Student: Which surface of the target, the bacterial UPF0235 protein A2V83_08470, does this antibody Fv cover?
The target sequence is MTDEGGFLRETREGVLLTVHVQPRASRDEIAGLHGDALKIRLKALPASGEANAALLRFLSKRLKTPLAAISMRSGASSRRKTVLVLGIKPEEVRARLQGSSSVNG
The starting design is VH: QVQLQQPGAELVQPGTSVRLSCKASGYDITKFFMHWVKQRPGQGLEWIGEILAEEGKLNYNEKFKTKATLTVDKSSSTAYMQLSSLTSEDSAVYYCTRSIRGPSGFDYWGQGTLVTVSA VL: DIQMTQSPASLSASVGETVTITCRASGNIYDFLAWYQQKQGKSPQLLVYNANKLADGVPSRFSGSESGTQYSLKINSLQPEDFGSYYCQHWLEAPLTFGSGTKLELK

Folding the sequences together gives this model.
């Protein structure tokens, strides 16, 4: 039985996500797991600033969380990154990540 | 000009309760966490708990969960901590201090209230 | 609960020296760490947050760093106003536990 919660850690005010970013993808999407990290494909180019900004915007949209509440904690120049998302519980993160796409209002 | 104002001292008897006040100015007290910190003379700092009034959030250090009760009165812009069943172990300086949302630090501190529980 | 082991408990130094104070966390706290300075008879003041970010108004001779679960506060070229007590504190989860403190005294 794989540990589907390995990329999530609850913190005082939110969750900490461990992600593996694959840039130059055909679309922005969640692509399962890469080890204990959540695998995320992004269209953005691999330049660290561009891909990092795209990651935070993708998570903001997917988790319905303001961009101001999302911050990168480690891995700015690495494919493996740690991102803090405030104001959300692990259960809610799992529910929102299970959907194939978010609906824009 | 954020300020947190606390009375300088309280002299209290064992077995009684005391309510410590922390008056906030320069910001909306309900939109930031208010924390309380204990420091016995010549010793280190202990986190007691936090309150965020806007969302009704309370978190206590388990060590203090039956000792301390945190409240906020929005109309007077004042945070309170009530300490119950006082003993000599409760003699200390008690600080109120503020934080923003997320992991950060305590950016503003009161001057502290010295509580002395008479023997 | 996450414990913070701070060392040394006390340190004597002269103006102009460089000193380093350390804290070790009992588990992974990432960059969720703050450092405080407390001068005798005064409230603590925030020096560093998020492990290595200087609070507003803090001189650049202060710096924070991390390696694994070990966190360091470095003070370059000590000034007379730097003597006092220093505390680390983790911010991962409640309780927000402080280290035991380091008293920095003038030699």

Tutor: It covers strands bearing target Arg9, Leu16, Arg73, Leu84 and Leu86, and a loop bearing Thr11, Arg12 and Glu13. Numbering runs sequentially along each chain, not by an antibody scheme. All structures and outcomes here are computed, so real binding may differ.

Student: What comes of light-chain leucine 92 to aspartate with leucine 96 to aspartate?

Tutor: The pair is predicted to be strongly deleterious. In CDR-L3, Leu92 hydrogen-bonds backbone to backbone with target Arg12, while Leu96 packs against that arginine. The variant has no reliable pose, perhaps because partly burying two carboxylates costs more than their attraction to arginine repays.

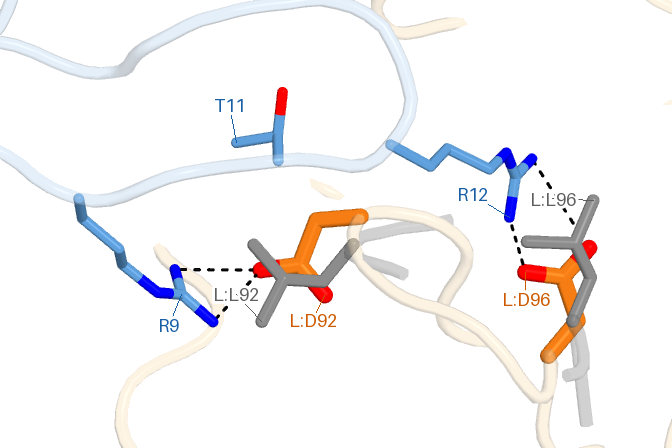
Light-chain Asp92 and Asp96 near target Arg9, Thr11 and Arg12, with old side chains gray, new ones orange and the target's residues blue. Only one of the repeated predictions is pictured each time, with dashes for its possible hydrogen bonds; the text goes by what most predictions agree on, which may be fewer bonds.

Student: And light-chain phenylalanine 32 to tyrosine with glutamate 93 to aspartate?

Tutor: This design is far less likely to bind, by the model. Phe32 in CDR-L1 rests against target Leu16, Arg73 and Leu84, whereas Glu93 only grazes Arg12. No dependable complex emerges. A hydroxyl may fit that largely nonpolar patch poorly, though neither substitution is isolated.

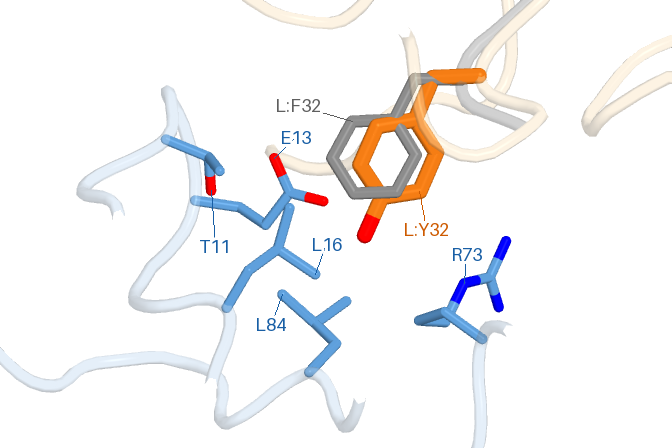
Light-chain Tyr32 with target Leu16, Arg73 and Leu84.

Student: What about light-chain tyrosine 30 to phenylalanine?

Tutor: That is predicted to be deleterious. Phe30 keeps tyrosine's packing on target Leu16, adding contact with Arg9 and a backbone hydrogen bond to Arg73. However, light-chain Asn28 loses its backbone hydrogen bond to Arg9, and Asp31 its salt bridge with Arg73. Those losses may outweigh the gains.

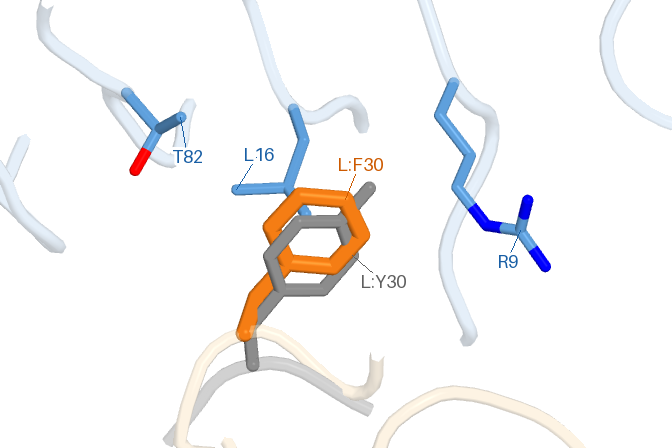
Light-chain Phe30 beside target Arg9 and Leu16.

Student: Heavy-chain phenylalanine 33 to leucine, with light-chain tyrosine 30 to histidine?

Tutor: The model makes binding much less likely. The original rings lie against target Glu13 and Leu16, respectively. The variant's placement is uncertain, so I cannot tell which replacement matters.

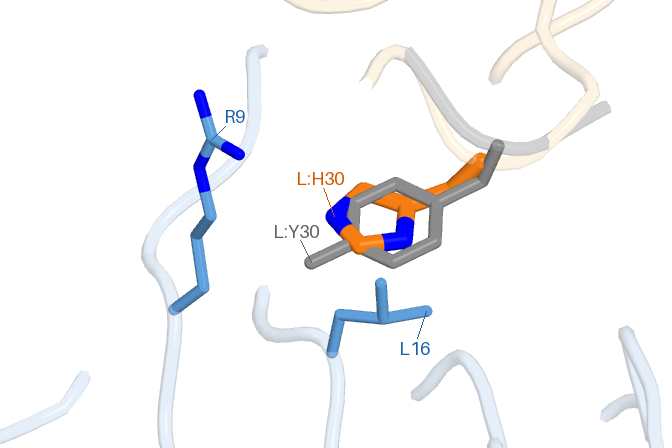
Light-chain His30, overlaid on the earlier pose, near target Arg9 and Leu16.

Student: Light-chain aspartate 31 to glutamine, with leucine 96 to tyrosine?

Tutor: A strongly deleterious effect is predicted, with no trustworthy pose. Neutral glutamine cannot reproduce Asp31's salt bridge to target Arg73, and tyrosine might crowd Arg12 where Leu96 fits. Either could be responsible.

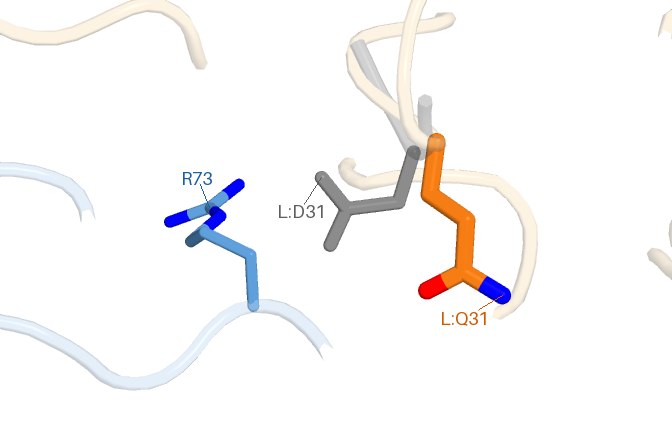
Light-chain Gln31, overlaid on the earlier pose, near target Arg73.

Student: How does light-chain phenylalanine 32 to valine fare?

Tutor: Binding becomes far less likely, by the model, which finds no settled arrangement. Valine is hydrophobic but probably too short to span target Leu16, Arg73 and Leu84 as the ring does.

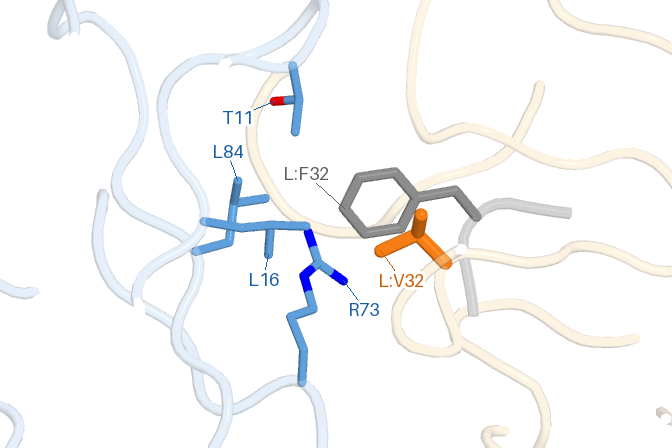
Light-chain Val32 facing target Leu16, Arg73 and Leu84.

Student: Heavy-chain glycine 102 to arginine, with light-chain glutamate 93 to leucine?

Tutor: Together they are predicted to be deleterious. Gly102 in CDR-H3 makes backbone hydrogen bonds to target Arg12 and Glu13; arginine instead bonds to the backbone of target Ala68. Leu93 packs on target Glu10 and Thr11. Heavy-chain Lys57 gains a salt bridge to Glu13, and Arg101 a backbone hydrogen bond to Arg12, apparently without compensating.

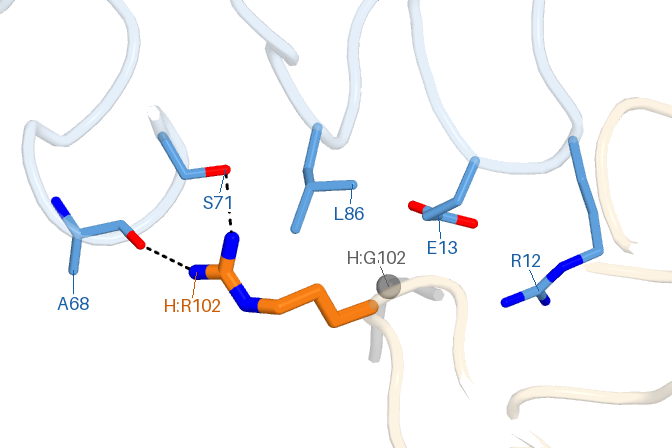
Heavy-chain Arg102 among target Arg12, Glu13 and Ala68.

Student: Heavy-chain glycine 102 to leucine, with light-chain asparagine 28 to glutamine?

Tutor: This design is less likely to bind, by the model. Leu102 packs on target Leu86 but gives up glycine's hydrogen bonds, and Gln28 merely brushes Arg9. The same heavy-chain Lys57 and Arg101 contacts appear, and light-chain Leu92 meets Arg9. Glycine may let the loop's backbone approach closely, although both its replacements come with a second substitution.

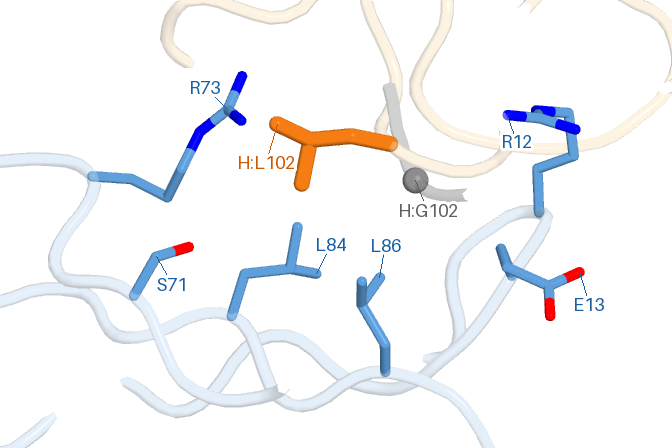
Heavy-chain Leu102 near target Arg12, Glu13 and Leu86.

Student: Light-chain leucine 96 to glutamate?

Tutor: Alone, it is predicted to be severely deleterious, leaving the pose unresolved. Target Arg12 already pairs with heavy-chain Glu50, so it probably needs leucine's nonpolar contact more than another acid.

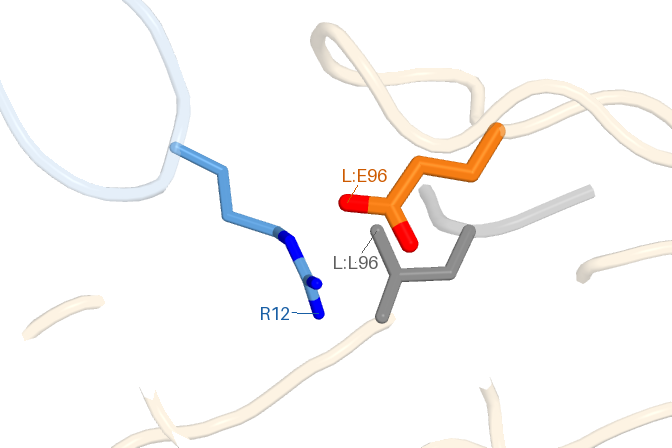
Light-chain Glu96 beside target Arg12.

Student: Light-chain aspartate 31 to tyrosine, with phenylalanine 32 to serine?

Tutor: By the model, these make binding far less likely, and no convincing complex forms. They remove both the charge pairing with target Arg73 and the ring packed against it, and a ring one position earlier seems no replacement.

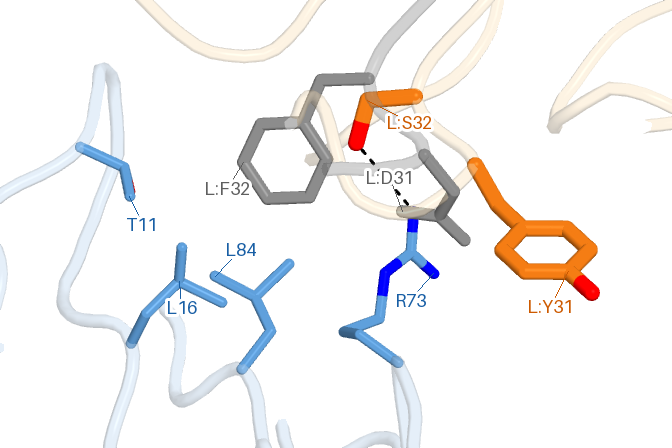
Light-chain Tyr31 and Ser32 near target Leu16, Arg73 and Leu84.

Student: And light-chain phenylalanine 32 to leucine?

Tutor: The prediction is strongly deleterious, again without a reliable pose. Leucine is larger than valine, yet the patch around target Leu16 and Leu84 appears to need a flat aromatic face. The starting design remains the incumbent.

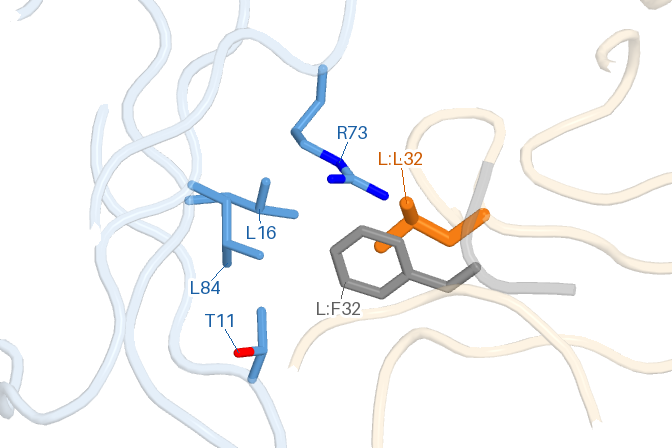
Light-chain Leu32 facing target Leu16, Arg73 and Leu84.

Student: Heavy-chain isoleucine 100 to lysine, with serine 104 to alanine?

Tutor: The pair is predicted to be beneficial and joins the incumbent. In CDR-H3, position 100 only skims target Arg12 before and after, and position 104 makes no lasting target contact. These contacts do not explain the gain.

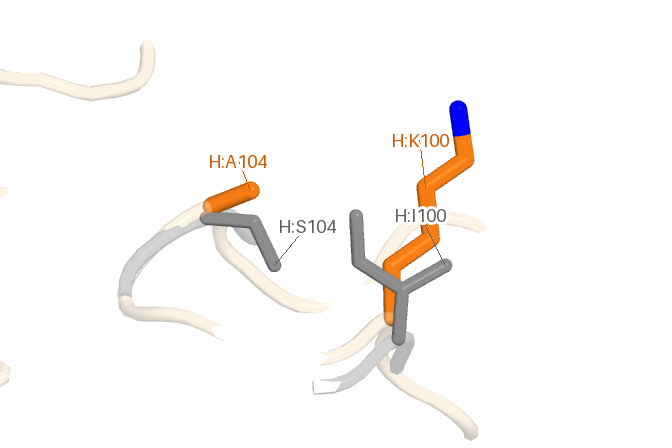
Heavy-chain Lys100 and Ala104, with no target residue close enough to draw.

Student: Heavy-chain arginine 101 to asparagine, with light-chain phenylalanine 32 to tyrosine?

Tutor: Against the new incumbent, this is much less likely to bind, by the model. In the incumbent, Arg101 packs on target Glu13, and Phe32 touches Thr11 as well as its usual patch. The variant cannot be placed confidently. Both designs with Tyr32 fare badly, which casts suspicion on the hydroxyl without isolating it.

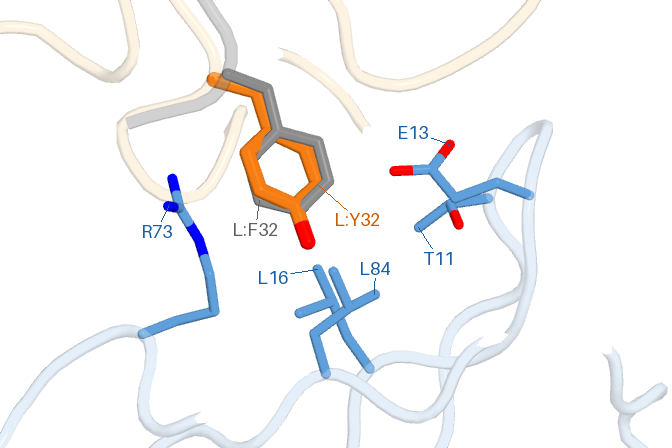
Light-chain Tyr32 near target Thr11, Leu16, Arg73 and Leu84.

Student: Heavy-chain phenylalanine 33 to tyrosine, with light-chain tyrosine 30 to histidine?

Tutor: Binding is more likely, by the model, and both substitutions carry forward. Tyr33 in CDR-H1 still packs on target Glu13 and adds a hydrogen bond, as suits a hydroxyl beside a carboxylate. His30 maintains contact with Leu16, while heavy-chain Arg101 stops packing on Glu13. The new bond may help, but the credit belongs to the pair. Since His30 is tolerated here, Leu33 looks the likelier problem in the earlier pairing.

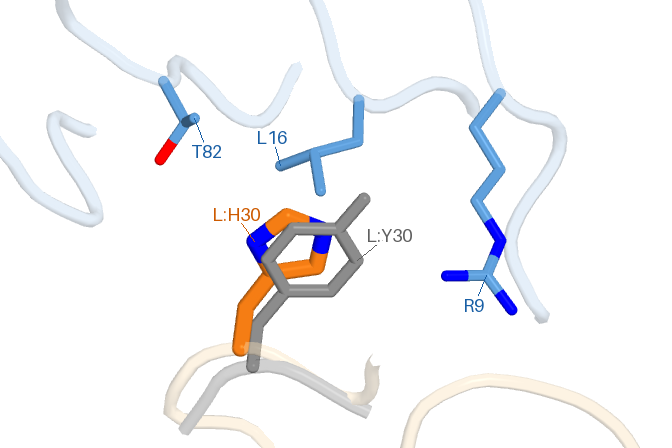
Light-chain His30 beside target Arg9 and Leu16.

Student: Heavy-chain tyrosine 33 to leucine, with light-chain leucine 96 to lysine?

Tutor: This is predicted to be strongly deleterious, and the pose becomes doubtful. Leu33 offers target Glu13 neither ring nor hydroxyl, and Lys96 would put positive charge beside Arg12. Both are plausible causes.

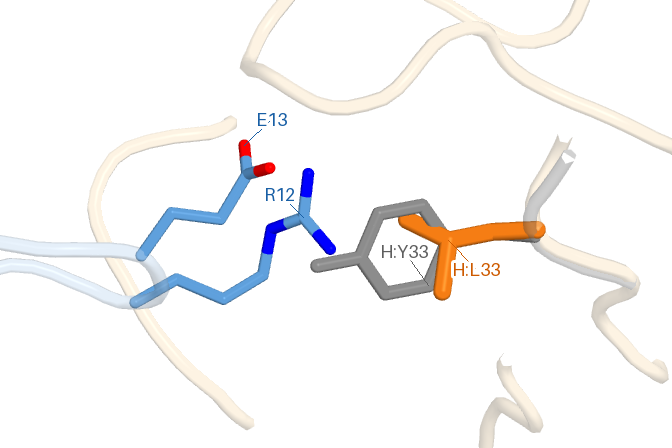
Heavy-chain Leu33, overlaid on the earlier pose, near target Arg12 and Glu13.

Student: Heavy-chain proline 103 to methionine?

Tutor: A beneficial effect is predicted, making this the incumbent. Proline packs on target Leu84, whereas methionine only brushes Arg12 and Glu13. Neighbouring heavy-chain Gly102 gains a backbone hydrogen bond to target Arg73. Releasing proline's backbone constraint may let CDR-H3 settle better.

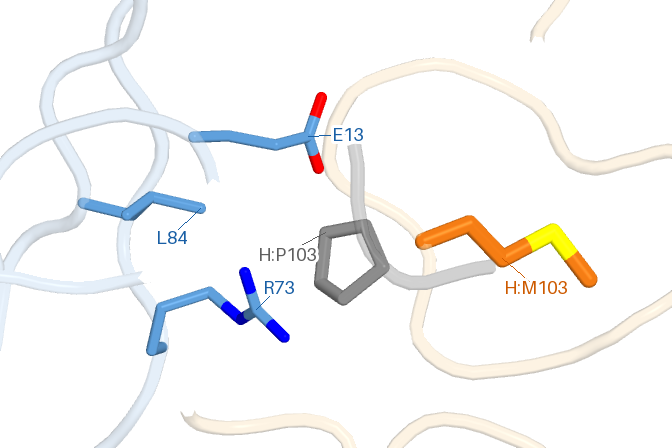
Heavy-chain Met103 near target Glu13, Arg73 and Leu84.

Student: Heavy-chain glutamate 50 to aspartate, with light-chain asparagine 28 to aspartate?

Tutor: The model rates this less likely to bind. Asp50 in CDR-H2 keeps the salt bridge to target Arg12 but loses glutamate's packing, while Asp28 retains the backbone hydrogen bond to Arg9. The shorter side chain at 50 may be the cost, though it is not isolated.

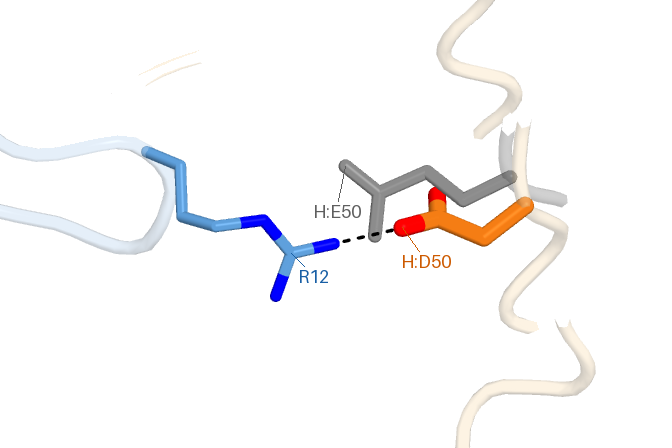
Heavy-chain Asp50 beside target Arg12.

Student: Which design comes out best overall?

Tutor: The one combining heavy-chain Tyr33, Lys100, Met103 and Ala104 with light-chain His30. It is far more likely to bind than the start, by the model, and its predicted interface is confident.
Its sequence is VH: QVQLQQPGAELVQPGTSVRLSCKASGYDITKFYMHWVKQRPGQGLEWIGEILAEEGKLNYNEKFKTKATLTVDKSSSTAYMQLSSLTSEDSAVYYCTRSKRGMAGFDYWGQGTLVTVSA VL: DIQMTQSPASLSASVGETVTITCRASGNIHDFLAWYQQKQGKSPQLLVYNANKLADGVPSRFSGSESGTQYSLKINSLQPEDFGSYYCQHWLEAPLTFGSGTKLELK

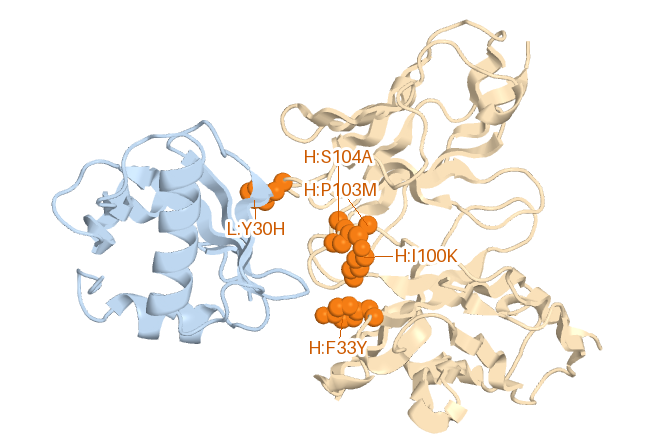
The final complex, with the target pale blue, the binder pale orange and side chains differing from the start as orange spheres.

Student: What does this target want from a binder?

Tutor: The predictions favor surrounding target Arg12 with a long acid, heavy-chain Glu50, and nonpolar packing from light-chain Trp91 and Leu96, alongside the backbone bond from Leu92. They favor light-chain Phe32 across target Thr11, Leu16, Arg73 and Leu84, with light-chain Asp31 and Asn50 as polar partners for Arg73. Light-chain Asn28 and His30 meet target Arg9 and Leu16.

For target Glu13, they favor a hydrogen-bonding ring at heavy-chain 33 and glycine at 102, followed by methionine rather than proline. They disfavor replacing light-chain Phe32, putting charge at light-chain 96, and trading established polar bonds for extra packing.